Client: I want to understand what makes one design better than another against a single surface: a mostly greasy groove on a helical protein, with a few charges around it. The protein is the FCD domain-containing protein from Microbacterium. The binder is a 90-residue minibinder. Here are the sequences.

Target: MLELTELRRVLEPHAAALAAARIDDETVEALDRVLDEIEATTDFEAQSRLDHEFHMAISGVAGNEALTSLIDVLRSRSRAYRISDPEDAAELKVHSDAGHRAILRGLAAADPVAASAAASAHVAYTEYWVRRYSGLED

Starting binder: SDDDEENEYLEKLMIELMIELVEKIWEMIDNGASEEELMEVREEYKEELMEALDELQSENAEFFRKLIKLMMKFIKDLIREYEEERERQQ

Predicted complex (target, then binder):
């Protein structure tokens, strides 16, 4: 479980960098709309679906079909953790939403380095919560 | 059980090898390695990954087979994309 998230930490920033080099304005606007929905949604299942849609769209722009398939497989094996503590859930959402916006800023600027760094930070923050909650739920 | 411990070790090893492969290929590309050097490293890691997979007796064997296949394709495509970019700059 956690080891698969570590592989995502290596692969997803690369997908973001490739996407930044290839993305067009129409796709940036579409991603912006997906993020608006994520930010407005309080339903856990809807957020998980939209989060997946956001990341798969980025991978799709990257133009490496094998990389997109890798990330899809890794994300499908991973399960979203439902955090039961309202304060922890709110903190995770604030940081997650900000992470998405940082990635989109890098993409909109056509800046592979910024997009990659933002994606790396976003995955690392999610991994921190997975590690913490895996120990607490036992 | 000893079988469960061996399977857990093999699964962790394969994931670590895939992470090492990706990071090593990126480092070698950044340092200007030739396509031949890159493909050689890819084949070395593929061999180690397949050896670990052949010993794996867990229900996850088909998942790891699919994952390794996708990883090898990804690395090959990455190496070729890098070589094409280098040829365009000559």
């Amino acid at each position: 479980m956690l080891e698969l998230t570590e592989l995502r930490r290596v692969l997803e920033p690369h997908a973001a960098a490739l996407a930044a080099a290839r993305i067009d304005d129409e796709t940036v606007e579409a991603l912006d709309r997906v993020l608006d929905e994520i930010e407005a949604t309080t339903d856990f299942e809807a957020q998980s679906r939209l989060d997946h849609e956001f990341h798969m769209a980025i991978s799709g722009v990257a133009g490496n079909e094998a990389l997109t398939s890798l990330i899809d497989v890794l994300r499908s094996r991973s399960r979203a953790y439902r955090i039961s503590d309202p304060e922890d859930a709110a903190e995770l959402k604030v940081h997650s939403d900000a992470g998405h916006r940082a990635i989109l800023r890098g993409l909109a600027a056509a800046d592979p380095v910024a997009a990659s760094a933002a994606a790396s930070a976003h995955v690392a923050y999610t991994e921190y919560w997975v590690r913490r909650y895996s120990g607490l739920e036992d | 059980s000893d079988d469960d411990e061996e399977n857990e070790y093999l699964e962790k090893l394969m994931i670590e090898l895939m992470i090492e492969l990706v990071e090593k290929i990126w480092e070698m590309i950044d340092n200007g390695a030739s396509e031949e050097e890159l493909m050689e490293v890819r084949e070395e890691y593929k061999e180690e990954l397949m050896e670990a997979l052949d010993e794996l007796q867990s229900e996850n064997a088909e998942f790891f087979r699919k994952l390794i296949k996708l990883m090898m394709k990804f690395i090959k495509d990455l190496i070729r994309e890098y070589e094409e970019e280098r040829e365009r700059q000559q």

Which part of the target does the binder cover?

Consultant: Two helical stretches and the loops beside them. The first stretch offers target residues E3, L4, E6, L7, V10, L11 and H14; the second offers A66, L67, S69, L70, V73, L74 and R77. M1 and N64 sit in loops. So leucines and valines dominate, with acids near one end and an arginine, R77, on the second stretch. All of this, structures and verdicts alike, is computed, and no experiment stands behind it. The starting binder also has no docked position the predictions can trust, so its contacts can't be read at first.

Client: Start with L67K, in the binder's third helix. What does a lysine do there?

Consultant: It gives a predicted loss, so the parent sequence stays as it is. Neither version docks reliably, so no contact explains the result. Lysine swaps a greasy side chain for a charged one, which may suit a largely greasy surface poorly.

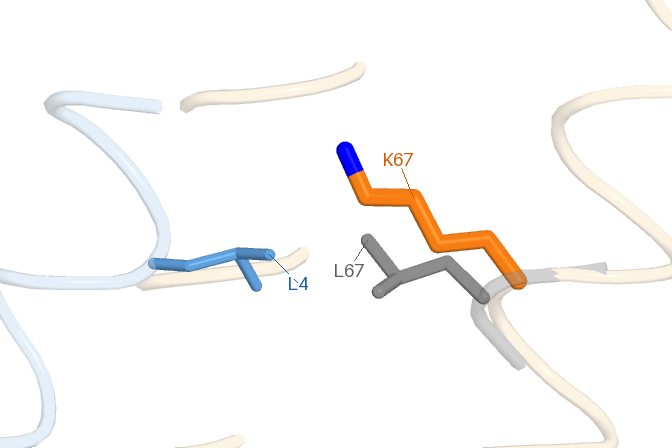
Close-up of L67K, with the old side chain gray, the new one orange and target residue L4 blue; the old binder is laid onto the new pose. Dashes in these pictures mark polar contacts in a single prediction; only those that persist from model to model count as bonds in the text.

Client: And K76A, also in helix 3, which removes a charge?

Consultant: K76A is predicted to be harmless, neither helping nor hurting. The position shows no readable contact before or after, so the lysine's charge does not seem to matter much. The mutation is not carried forward.

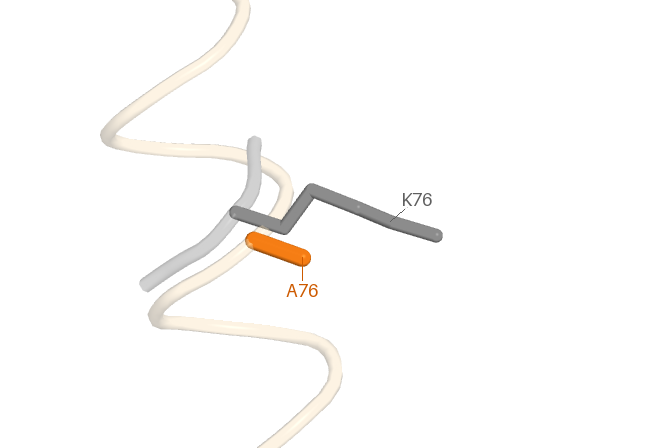
Close-up of K76A, with no target residue close enough to be drawn.

Client: The next design combines three mutations: I15F in helix 1, with F63V and L78V in helix 3. One side chain grows and two shrink.

Consultant: Together they are predicted to be harmful, and the parent sequence is kept. All six side chains involved are hydrophobic, so any problem is more likely one of size or shape than of polarity. With no dependable pose, the blame can't be assigned to any one of them.

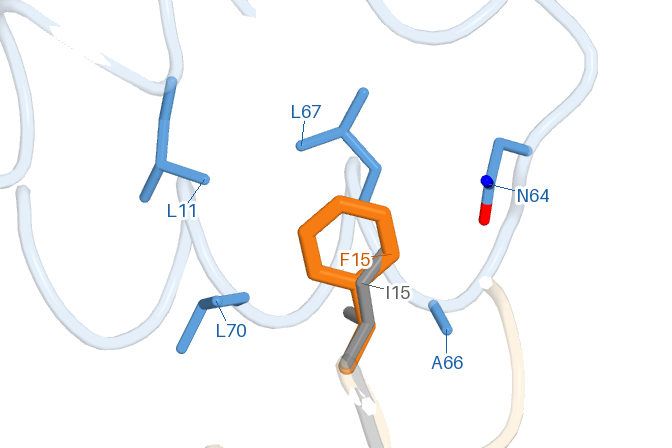
Close-up of I15F, with target residues L11, N64, A66, L67 and L70; the old binder is laid onto the new pose.

Client: Another triple: W26Q in helix 1, plus L70M and L78N in helix 3.

Consultant: The design is predicted to bind more weakly than the parent sequence, which remains in place. Two of the changes, W26Q and L78N, put polar amides where there were greasy side chains, while L70M stays hydrophobic. Lost greasy surface is a plausible cause, but there are no reliable contacts to confirm it.

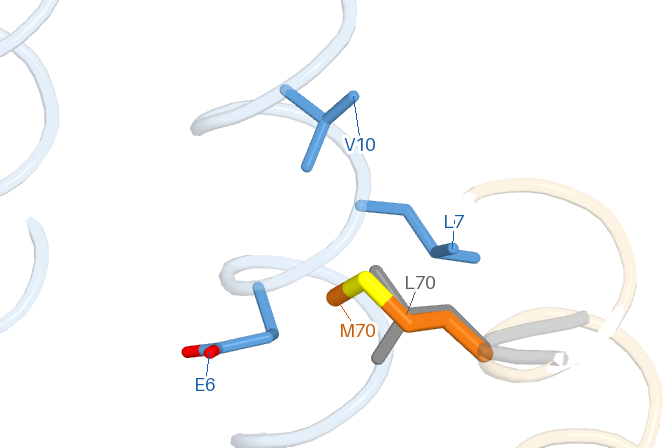
Close-up of L70M, with target residues E6, L7 and V10; the old binder is laid onto the new pose.

Client: What about F74L alone, on helix 3? It stays hydrophobic but loses the ring.

Consultant: Predicted affinity falls, and F74 stays. Since leucine is greasy too, the loss may come from the missing aromatic ring, though the uncertain docking leaves that as a guess.

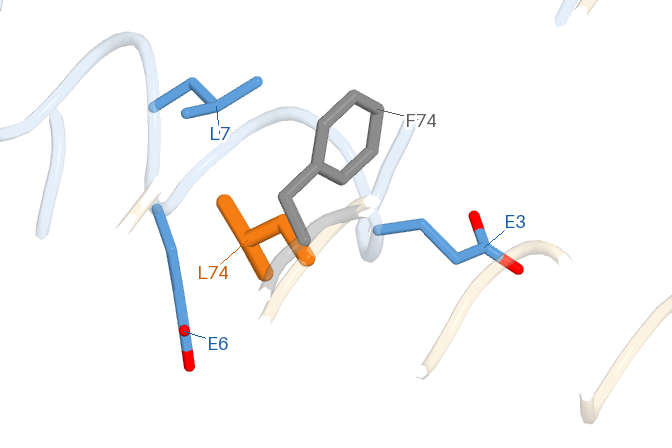
Close-up of F74L, with target residues E3, E6 and L7; the old binder is laid onto the new pose.

Client: Then D77F with E81I, which replaces two acids near the end of helix 3 with hydrophobic side chains.

Consultant: The modelled interaction gets weaker, and neither mutation is kept. Extra greasiness evidently isn't enough by itself to improve this design. The contacts can't say which of the two does the harm.

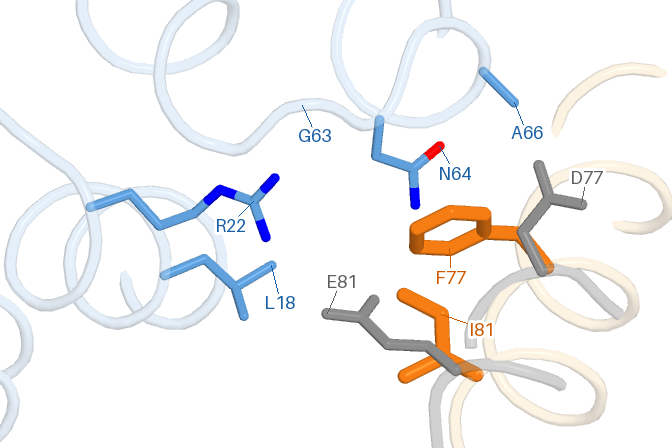
Close-up of D77F and E81I, with target residues L18, R22, G63, N64 and A66.

Client: Back to position 74, with F74V this time.

Consultant: That is another predicted loss, and the phenylalanine stays again. Valine, like leucine, is hydrophobic but has no ring and less bulk. Both results fit a position that wants a large aromatic, even though no trustworthy contact shows why.

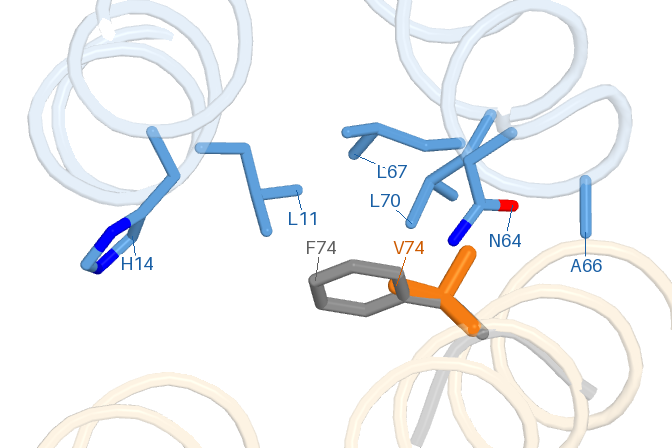
Close-up of F74V, with target residues L11, H14, N64, A66, L67 and L70.

Client: I15V in helix 1 is a very small change, just one carbon fewer. Does it register?

Consultant: It does: I15V is predicted to be helpful, and it joins the parent sequence. The binder now docks in a pose that can be read, with V15 resting against target E3. Perhaps the slimmer side chain fits more easily, but the contacts don't really explain why so small a trim has this effect.

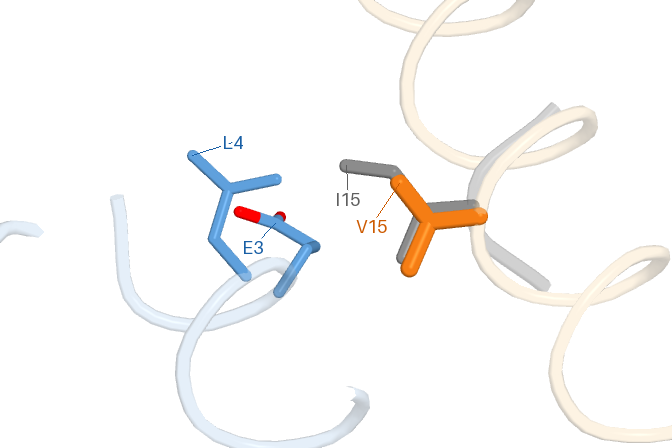
Close-up of I15V, with target residues E3 and L4.

Client: Now that there are contacts to read, what does F63D do? It puts an acid in place of an aromatic on helix 3.

Consultant: Predicted affinity holds level, so the parent sequence keeps F63. The phenylalanine lies against target L4, V73 and R77. Aspartate gives up that greasy contact but forms a salt bridge with R77. The new charge pairing probably makes up for the lost packing.

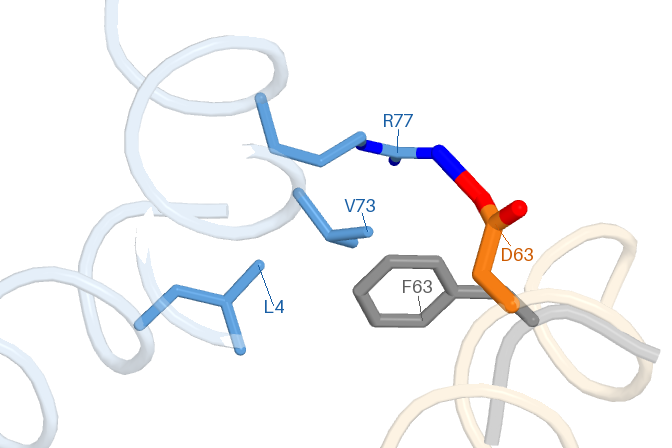
Close-up of F63D, with target residues L4, V73 and R77.

Client: A related pair: N60W and F63E, both on helix 3.

Consultant: This design is predicted to bind more weakly, and both mutations are dropped. W60 gains firm contact with target M1 and R77, where N60 only grazed them, and E63 pairs with R77. Elsewhere, though, binder F74 loses target L11, E81 loses its salt bridge with target R22, and E8 comes near the like-charged E3. Those side effects may outweigh the local gains; the pair can't be separated.

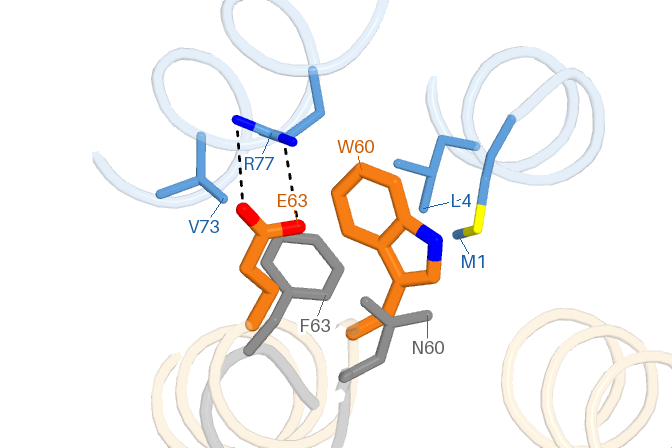
Close-up of N60W and F63E, with target residues M1, L4, V73 and R77.

Client: And W26H, in helix 1?

Consultant: W26H brings a predicted loss, so tryptophan stays. In the parent sequence, W26 covers target V10 and H14. With histidine there, the docking can no longer be trusted. Histidine is smaller and more polar, so it probably can't replace that broad greasy contact.

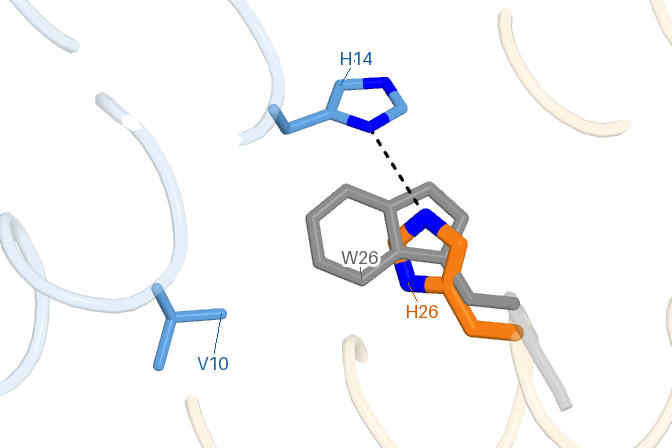
Close-up of W26H, with target residues V10 and H14.

Client: M71K swaps a flexible hydrophobic side chain on helix 3 for a charged one. How does it fare?

Consultant: Very badly: the predicted loss is large, and M71 remains. Methionine sits against target L7 and L70, both greasy, and with lysine the confident pose disappears. A positive charge facing two leucines is a likely culprit.

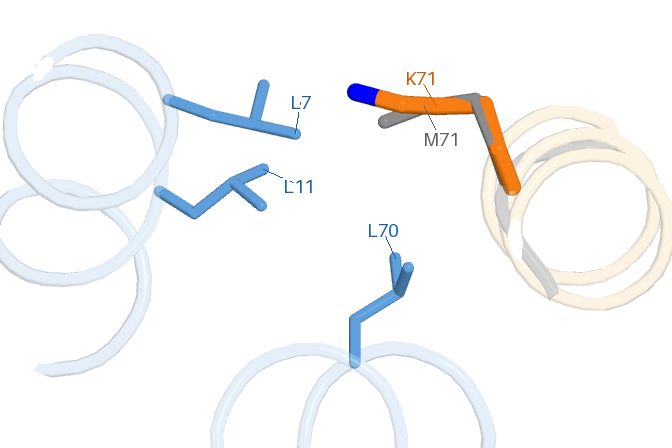
Close-up of M71K, with target residues L7, L11 and L70; the variant is laid onto the earlier design's pose.

Client: Same position, but M71T, which is small and carries no charge.

Consultant: This one is predicted to bind more tightly, and T71 enters the parent sequence. Threonine gives up the contact with L7 and only grazes L70, so the gain does not come from better packing at this spot. Binder E23 does now reach target V10. The smaller side chain may let the helices settle better, but the contacts leave that open.

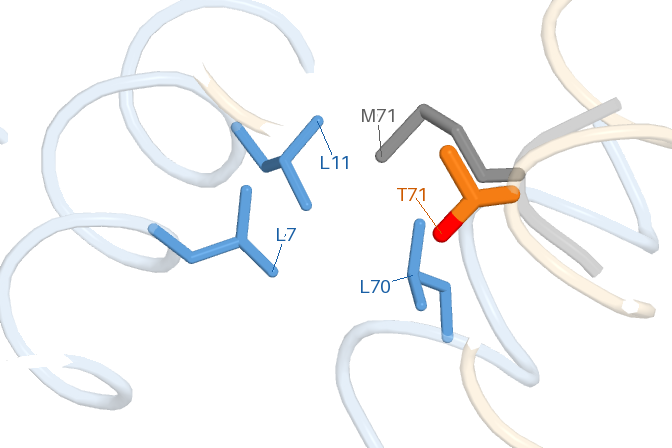
Close-up of M71T, with target residues L7, L11 and L70.

Client: Next, E23L in helix 1 together with N60D in helix 3.

Consultant: The predicted gain is large, and both mutations are carried forward. D60 forms a salt bridge with target R77, which N60 merely grazed; opposite charges make that an easy improvement to understand. L23 touches V10 only lightly here, less than E23 did. Nearby, V15 gains target L4 and F74 gains target L70, while a few other contacts loosen. The pair shares the credit.

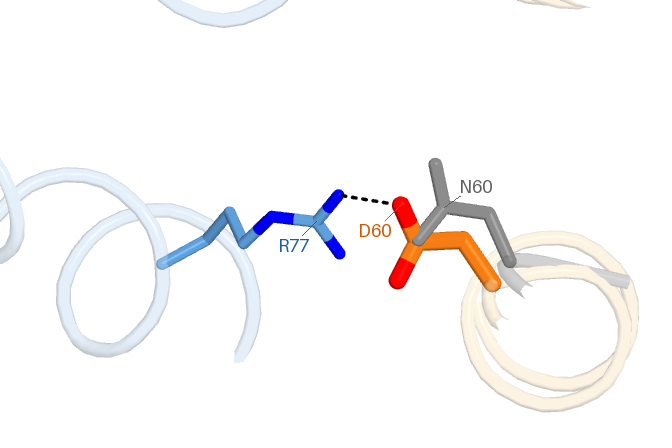
Close-up of N60D, with target residue R77.

Client: Another triple: E8R and V15I in helix 1, with F64G in helix 3. V15I restores the original isoleucine.

Consultant: Predicted affinity falls sharply, and none of the three is kept. The parent's V15 touches target M1, E3 and L4, F64 lightly meets M1, and E8 has no lasting contact. In the new design the docking becomes unreliable. Glycine removes a whole aromatic side chain, which may contribute, but the three effects can't be told apart.

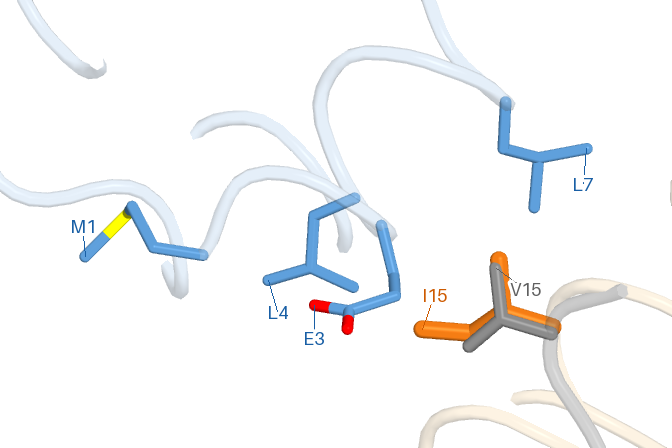
Close-up of V15I, with target residues M1, E3, L4 and L7.

Client: What about E16R in helix 1, with K73Q and L78M in helix 3?

Consultant: The trio is predicted to be helpful and becomes part of the parent sequence. E16 sits near target E3, acid against acid; R16 turns that into a salt bridge. Q73 keeps the lysine's contact with target A66, and M78 loses a light touch on H14. The charge reversal is the likeliest source of the gain, though no design tests it alone.

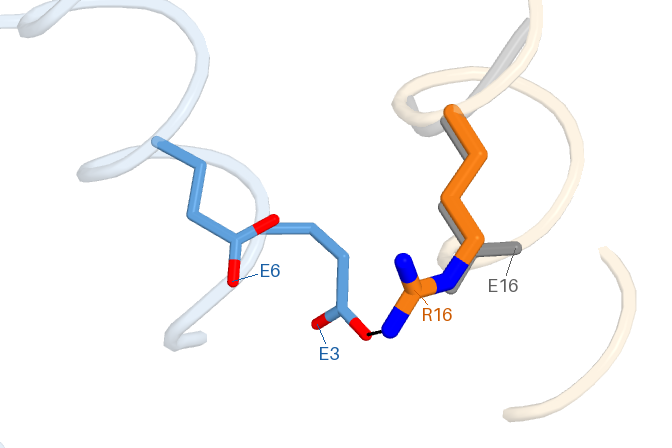
Close-up of E16R, with target residues E3 and E6.

Client: Position 26 again, now as W26E.

Consultant: W26E is predicted to be harmful, and the tryptophan stays. Glutamate loses V10 and keeps only a light touch on H14. M78 moves in against H14, but R16 no longer packs against E3. A charged side chain is probably a poor partner for greasy V10.

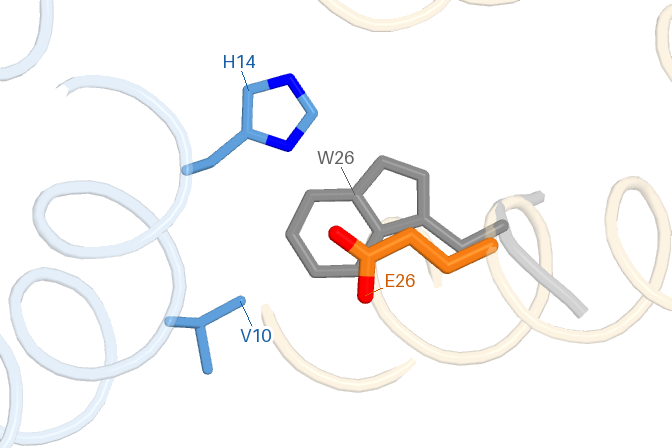
Close-up of W26E, with target residues V10 and H14.

Client: And position 67 again, as L67N?

Consultant: The modelled interaction gets much weaker, and L67 is retained. The leucine packs against target L70 and L74; asparagine only grazes them, along with V73. The whole pose shifts, and V15 loses L4 and L7 while R16 loses its packing on E3. A polar amide likely sits badly among these hydrophobic residues.

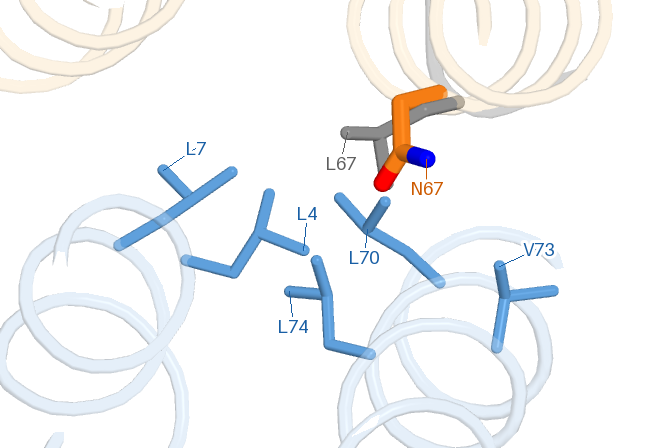
Close-up of L67N, with target residues L4, L7, L70, V73 and L74.

Client: F64Y adds just a hydroxyl to the ring in helix 3. Does the target notice?

Consultant: Barely, if at all: predicted affinity is unchanged, and F64 stays in the parent sequence. Tyrosine makes fuller contact with target M1 than phenylalanine does, but that seems to add little.

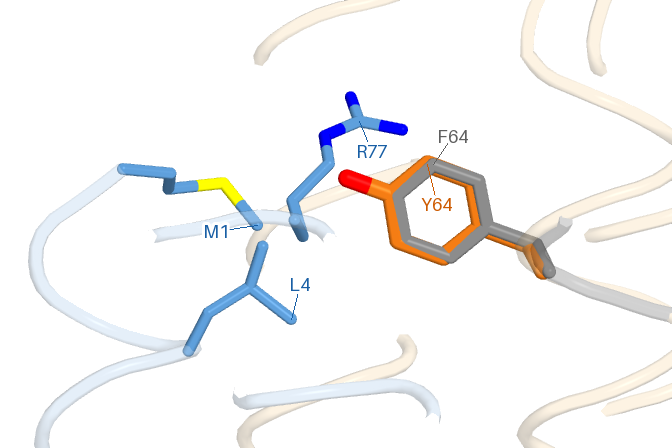
Close-up of F64Y, with target residues M1, L4 and R77.

Client: So which design comes out on top?

Consultant: The parent sequence as it stands after E16R, K73Q and L78M. It also carries I15V, M71T, E23L and N60D, and it is predicted to bind far more tightly than the starting binder, with an interface the predictions now treat as confident.

Final binder: SDDDEENEYLEKLMVRLMIELVLKIWEMIDNGASEEELMEVREEYKEELMEALDELQSEDAEFFRKLIKLTMQFIKDMIREYEEERERQQ

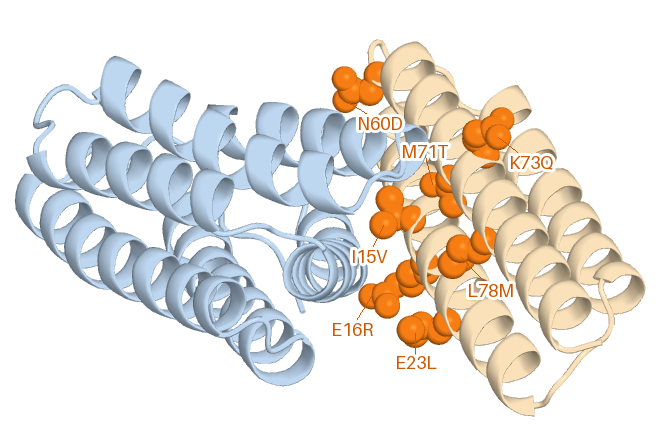
The whole final complex, with the target pale blue, the binder pale orange and the side chains that differ from the start shown as orange spheres.

Client: What does this target want from a binder, then?

Consultant: The predictions favor a greasy core with charges matched around it. Helices 1 and 3 of the binder carry the interface. At position 26 they favor tryptophan over V10 and H14: histidine and glutamate each lose alone, and glutamine loses in a group. At 67 they favor leucine against target L70 and L74, since lysine and asparagine both lose. At 74 they favor phenylalanine, which reaches target L11, H14, L67 and L70; leucine and valine fall short.

Position 15 favors valine over isoleucine, in contact with M1, E3, L4 and L7. Position 71 rewards modest size without charge: threonine beats methionine, and lysine is badly penalized. Position 63 is more forgiving, because phenylalanine against L4, V73 and R77 and aspartate paired with R77 come out level.

For charge, an acid at 60 suits R77 and a base at 16 suits E3, though both arrive alongside other mutations, so their separate worth is unproven. The same caution applies to L23, which packs against V10 in the final design. D77 is worth leaving alone: it hydrogen-bonds to N64, and its one replacement, made together with E81I, loses.

What to avoid is polar or charged side chains at 26 and 67, lysine at 71, and an acid facing E3. Added bulk is no sure remedy either, as the N60W and F63E pair shows.